# Substitutions in a nanobody designed against an HNH endonuclease

The target is a bacterial HNH endonuclease, possibly one domain of it.

Target sequence: MPIESLPTFTKPARQRWESIPADTRKRLLSNVWCGHCRHETAITHFSGAIKGGDLLLVGQCTACHGDVARVIEGS

Starting nanobody binder, numbered sequentially rather than by an antibody scheme: DVQLVESGGGLVQPGGSLRLSCAYSGSVRSIKPLDWYRQAPGKERELVAGININYANYADSTNYADSVKGRFTISRDSAKNTVYLQMNSLKPEDTAVYYCNAYTIRYLESYNYWGQGTQVTVSS

All structures and outcomes here are computed by a structure prediction model, not measured, and real binding may differ.

## 1. CDR3 position 107

Substituting Y to R at position 107 in the binder leaves predicted binding steady. Neither the starting design nor this mutant is placed reliably on the target, so no contacts can be compared. Y107 stays.

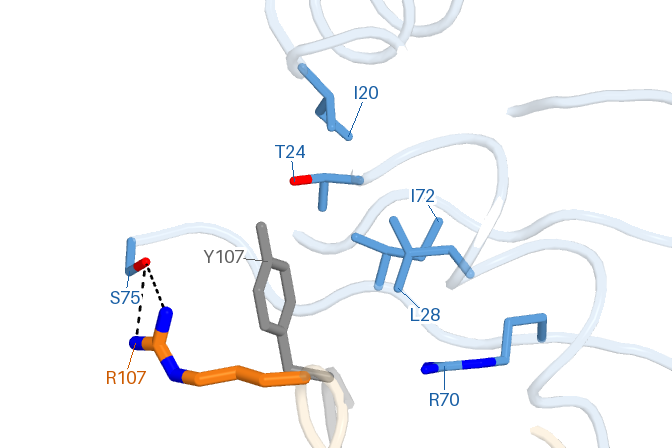
Y to R at position 107 near target L28, R70 and I72, with the old side chain gray, the new one orange and target residues blue. In every panel, a dashed line is a polar contact in that particular model; a bond that most other predictions lack is treated as absent in the text.

## 2. CDR2 position 56

With A to W at position 56, the binder is predicted to perform like the best design so far. Its placement remains uncertain, so the role of the much larger side chain cannot be read. A56 is retained.

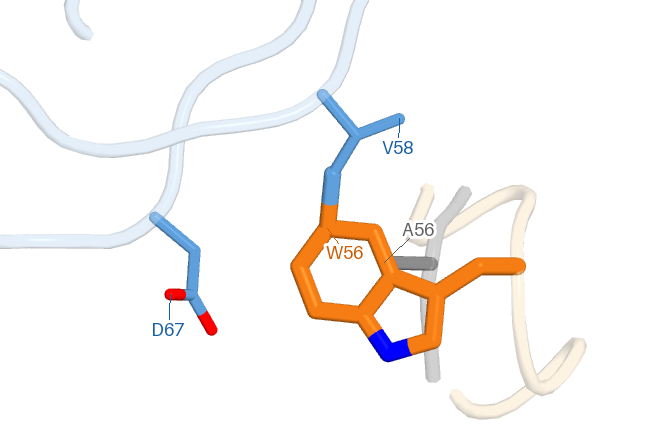
A to W at position 56, with target V58 and D67.

## 3. CDR3 position 105

The mutant with I to V at position 105 is expected to bind about as well as the best design so far. Valine is one carbon smaller, and the binder still has no dependable orientation. The substitution is not kept.

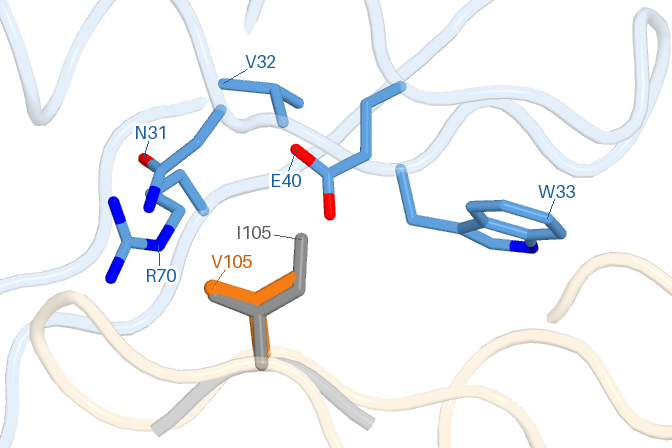
I to V at position 105, with target N31, W33 and E40.

## 4. CDR3 position 103

The predicted verdict on Y to F at position 103 is reduced binding. Only the hydroxyl is removed, which suggests that it matters, but neither complex is defined well enough to show a partner. Y103 stays.

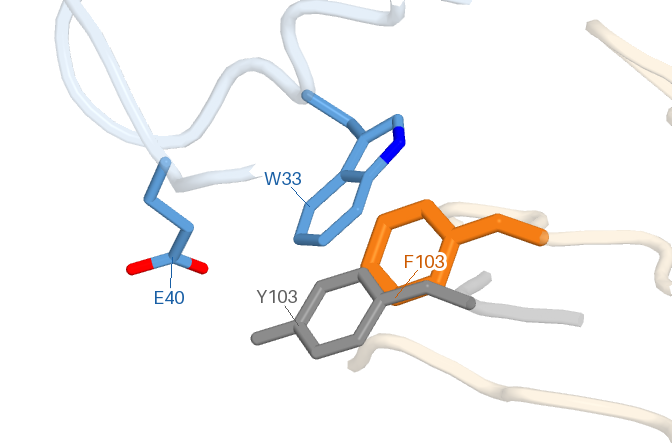
Y to F at position 103, with target W33 and E40.

## 5. CDR1 position 32

Substituting K to V at position 32 improves predicted binding. The binder now takes a defined position, with its V32 resting against target W33. A compact hydrophobic side chain probably suits that indole ring better than a long, charged lysine. This mutant becomes the best design so far.

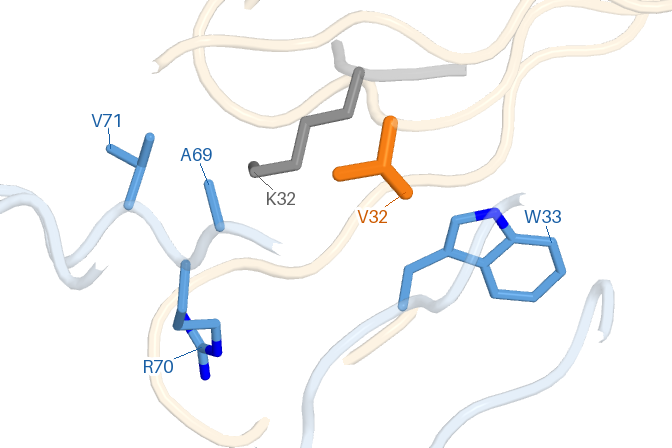
K to V at position 32, with target W33, A69 and V71.

## 6. CDR3 position 105

With I to F at position 105, the binder is predicted to underperform the best design so far. I105 lies against target V32, W33 and E40, and phenylalanine extends this to N31 and R70.

Elsewhere, binder V32 moves from target W33 to A69. Binder N52 loses its hydrogen bond to W33 and its contact with G35, bonding instead to the target's D67 backbone. The bulkier ring appears to displace the neighboring loops, and I105 is retained.

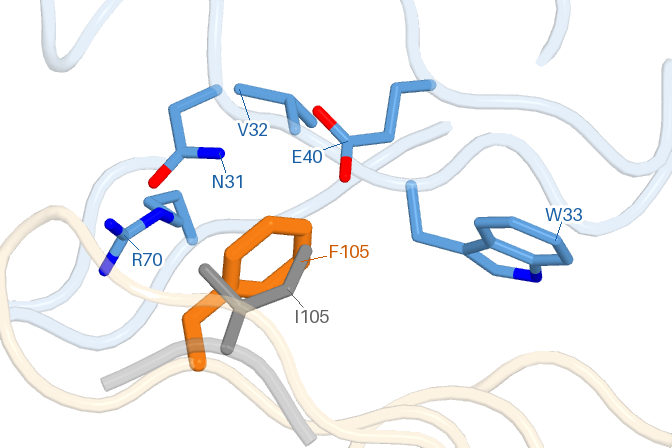
I to F at position 105, with target V32, W33, E40 and R70.

## 7. CDR3 position 109

The mutant with E to Y at position 109 is expected to bind more tightly than the best design so far. Both side chains only graze target N31, and binder Y58 loses its contact with target D67, so the contacts do not account for the gain. Y109 is carried forward.

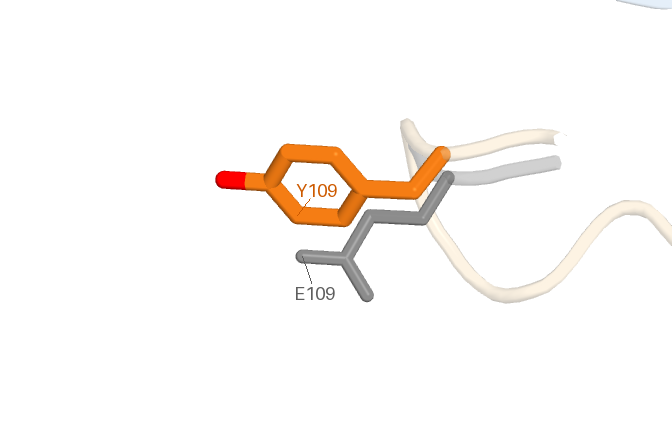
E to Y at position 109, with no target residue near enough to draw.

## 8. CDR3 position 103

The predicted verdict on Y to T at position 103 is weaker binding. Y103 sits against target W33 and E40 and hydrogen-bonds to E40, whereas threonine only brushes W33. Binder I105 also shifts from E40 toward target V32 and R70. Threonine has a hydroxyl but seems too short to deliver it to the carboxylate. Y103 stays.

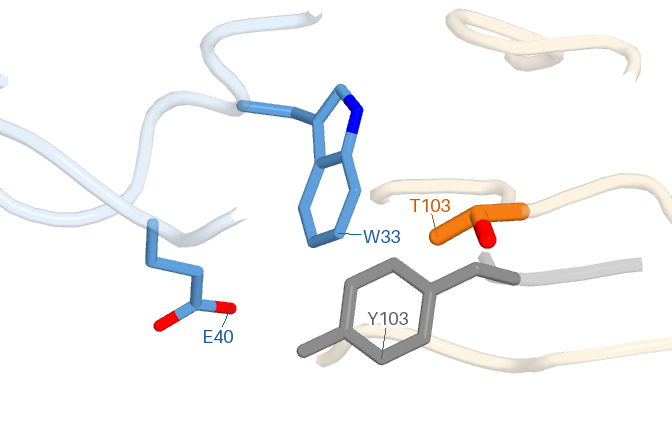
Y to T at position 103, with target W33 and E40.

## 9. CDR3 position 103

Substituting Y to H at position 103 worsens predicted binding. Histidine keeps a ring against target W33 but loses E40. Despite new contacts elsewhere, binder V32 leaves W33, and binder N52 loses its hydrogen bonds to target W33 and R38. The phenylalanine, threonine and histidine results together suggest that the site needs both tyrosine's reach and its hydroxyl, so Y103 is kept.

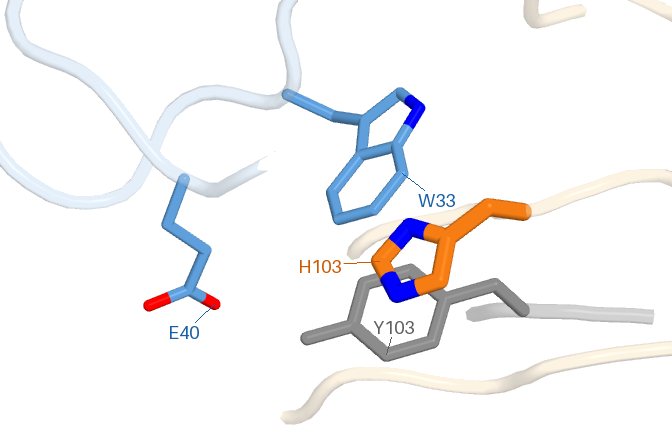
Y to H at position 103, with target W33 and E40.

## 10. CDR2 position 52

With N to Y at position 52, the binder is predicted to fall behind the best design so far. N52 hydrogen-bonds to target W33, R38 and the backbone of G35. Tyrosine lies against W33 and G35 but makes none of these bonds. Binder Y55 also loses its backbone hydrogen bond to target K51, and binder I105 leaves W33. The small amide probably fits a polar niche that a ring cannot, and N52 stays.

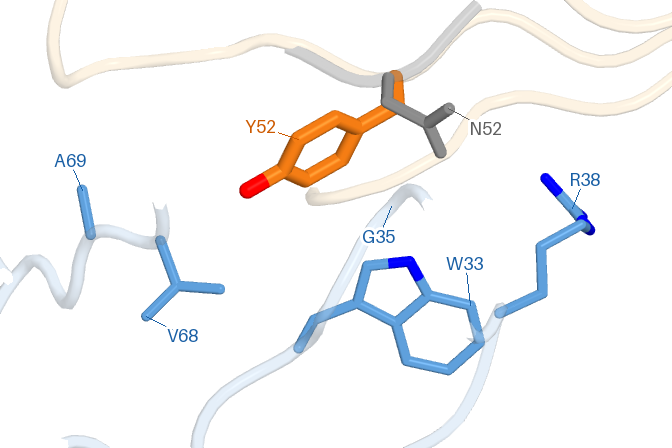
N to Y at position 52, with target W33, G35 and R38.

## 11. CDR2 position 55

The mutant with Y to M at position 55 is expected to bind more weakly than the best design so far. Y55 rests on target V71, and its backbone hydrogen-bonds to target K51. Methionine loses both interactions and only skims target D67, V68 and A69, although binder A56 and Y58 gain contacts. The rigid ring may hold the loop where its backbone can reach K51. Y55 is retained.

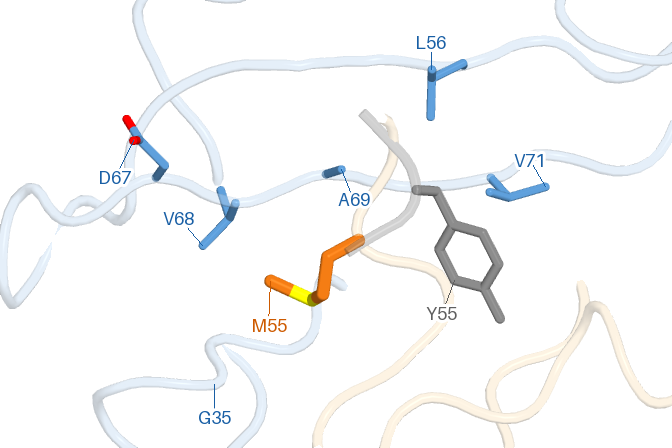
Y to M at position 55, with target D67, V68, A69 and V71.

## 12. CDR3 position 105

The predicted verdict on I to H at position 105 is reduced binding. I105 here contacts target N31, W33 and E40. Histidine hydrogen-bonds to N31 and E40 and also reaches target V32 and R70. However, binder V32 loses W33, and binder N52 loses its bonds to W33 and R38. As with phenylalanine, a ring seems to gain local contacts at the expense of the other loops. I105 stays.

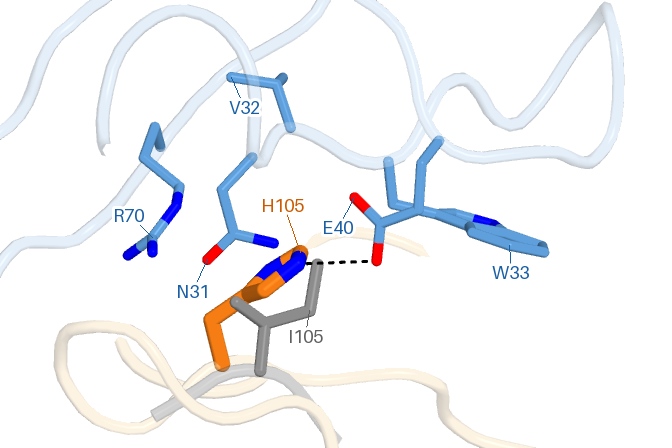
I to H at position 105, with target N31, W33, E40 and R70.

## 13. CDR3 position 105

Substituting I to L at position 105 leaves predicted binding about the same. Leucine keeps target N31 and W33 and trades E40 for target V32. Binder S110 loses a hydrogen bond to E40, while binder N57 gains one to target K51. The position appears to tolerate branched aliphatic side chains, but with no clear gain, I105 remains.

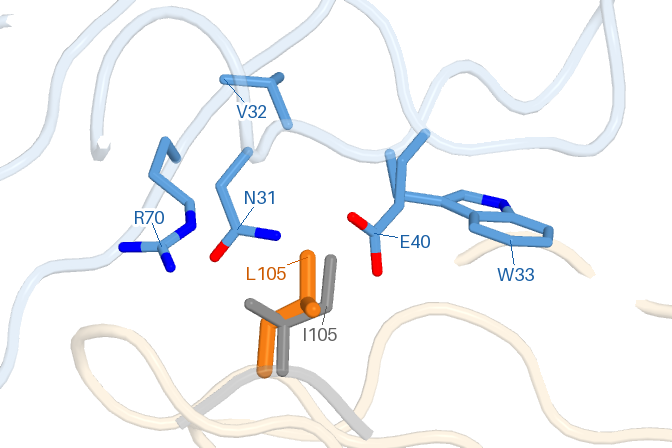
I to L at position 105, with target N31, V32, W33 and E40.

## 14. CDR3 position 111

With Y to R at position 111, the binder is predicted to outperform the best design so far. Neither residue touches the target consistently. Binder N57 gains a hydrogen bond to target K51, but that bond also appears in the preceding mutant without a net benefit, so the cause is unclear and may be indirect. R111 is carried forward.

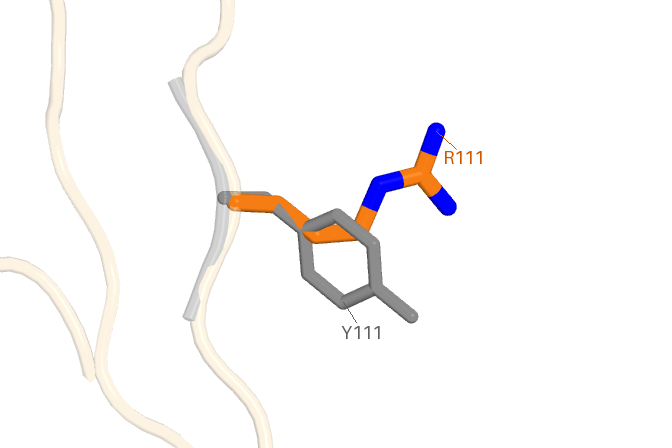
Y to R at position 111, with no target residue near enough to draw.

## 15. CDR3 position 108

The mutant with L to I at position 108 is expected to bind more tightly than the best design so far. Both isomers lie against R27 and L28 in a target helix, and binder R29 gains close contact with target E73. Branching nearer the backbone may steady the loop or fit the helix better, though the unchanged partners leave this open. I108 is adopted.

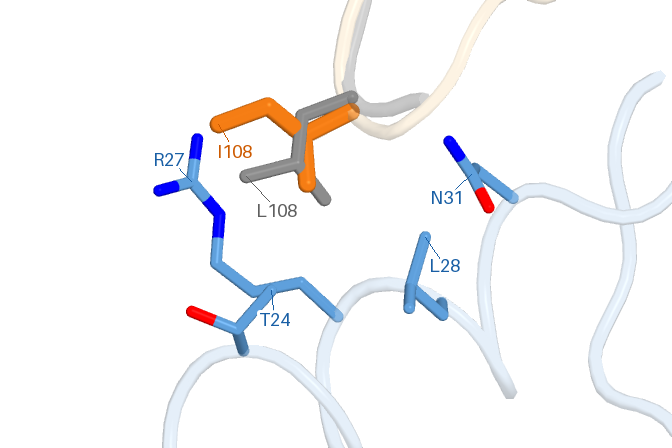
L to I at position 108, with target R27 and L28.

## 16. CDR1 position 29

The predicted verdict on R to Q at position 29 is weaker binding. R29 forms salt bridges with target D54 and E73, whereas the shorter, neutral glutamine only grazes E73. Closer contact between binder R106 and E73 does not compensate. The acidic pair probably calls for a positive charge, and R29 stays.

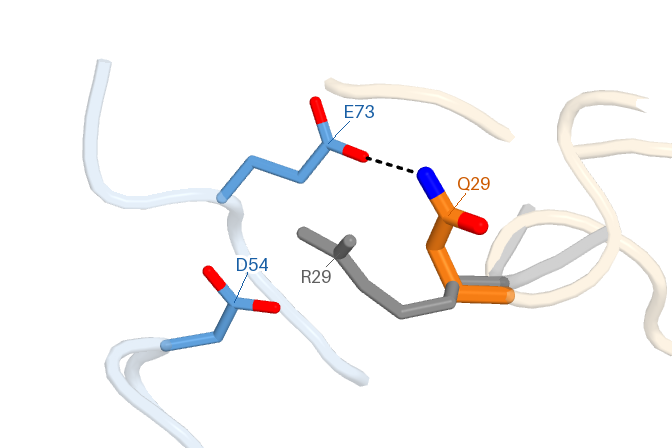
R to Q at position 29, with target D54 and E73.

## 17. CDR2 position 52

Substituting N to R at position 52 greatly worsens predicted binding. The hydrogen bonds to target W33 and R38 disappear, leaving only glancing contact with W33, G35 and D67. Binder R29 also loosens against target E73, and binder I105 leaves target E40. Like tyrosine, arginine is probably too large here, and repulsion from R38 may add to the cost. N52 is retained.

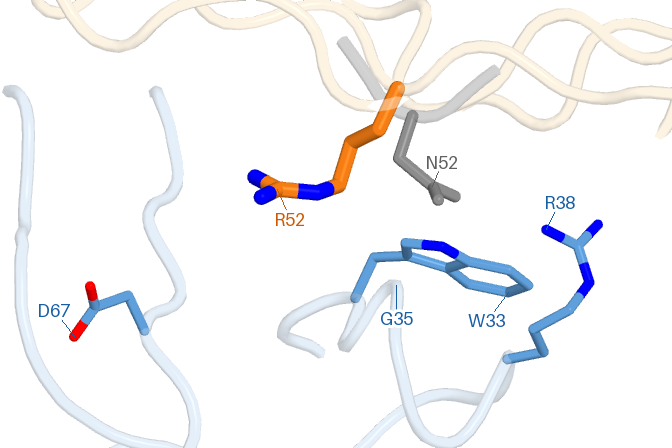
N to R at position 52, with target W33, G35, R38 and D67.

## Final design and target preferences

The best design overall is mutant 15, which carries K to V at position 32, L to I at position 108, E to Y at position 109 and Y to R at position 111. It is predicted to bind far better than the start, with a confidently modelled interface.

Final sequence: DVQLVESGGGLVQPGGSLRLSCAYSGSVRSIVPLDWYRQAPGKERELVAGININYANYADSTNYADSVKGRFTISRDSAKNTVYLQMNSLKPEDTAVYYCNAYTIRYIYSRNYWGQGTQVTVSS

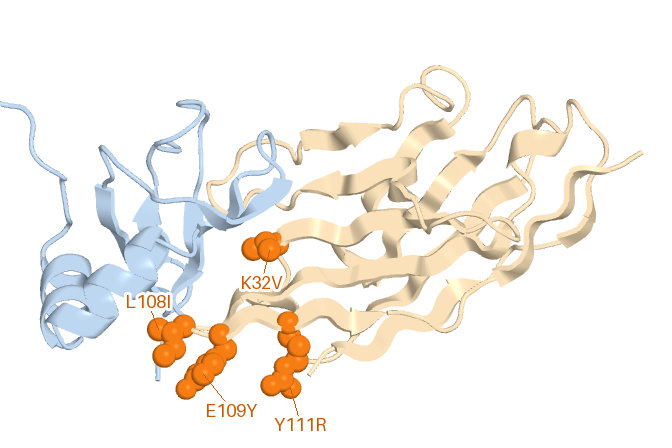
The final complex, with the target pale blue, the binder pale orange and side chains that differ from the start as orange spheres.

The predictions favor a binder that surrounds target W33, using a compact hydrophobic residue at 32 alongside P33, a small amide at 52, tyrosine at 103 and a branched aliphatic residue at 105. They also favor tyrosine at 55 against target V71 and isoleucine at 108 against the target helix. Binder Y107 lies on target T24, L28 and I72 and makes backbone hydrogen bonds to N31 and R70, although its only substitution comes before the binder is reliably placed.

Around this core, the model pairs complementary polar groups. Binder R29 meets target D54 and E73, and binder Y103 bonds to target E40. Binder R106 with target E73, D35 with target R38, and S110 with target E40 add pairings not tested by substitution. Y109 and R111 are favored for reasons the contacts do not reveal.

The changes to avoid, on these predictions, are rings at 105, large side chains at 52, replacement of tyrosine at 55 or 103, and loss of the charge at 29. Extra contacts at one position appear not to pay when they disturb the arrangement around target W33.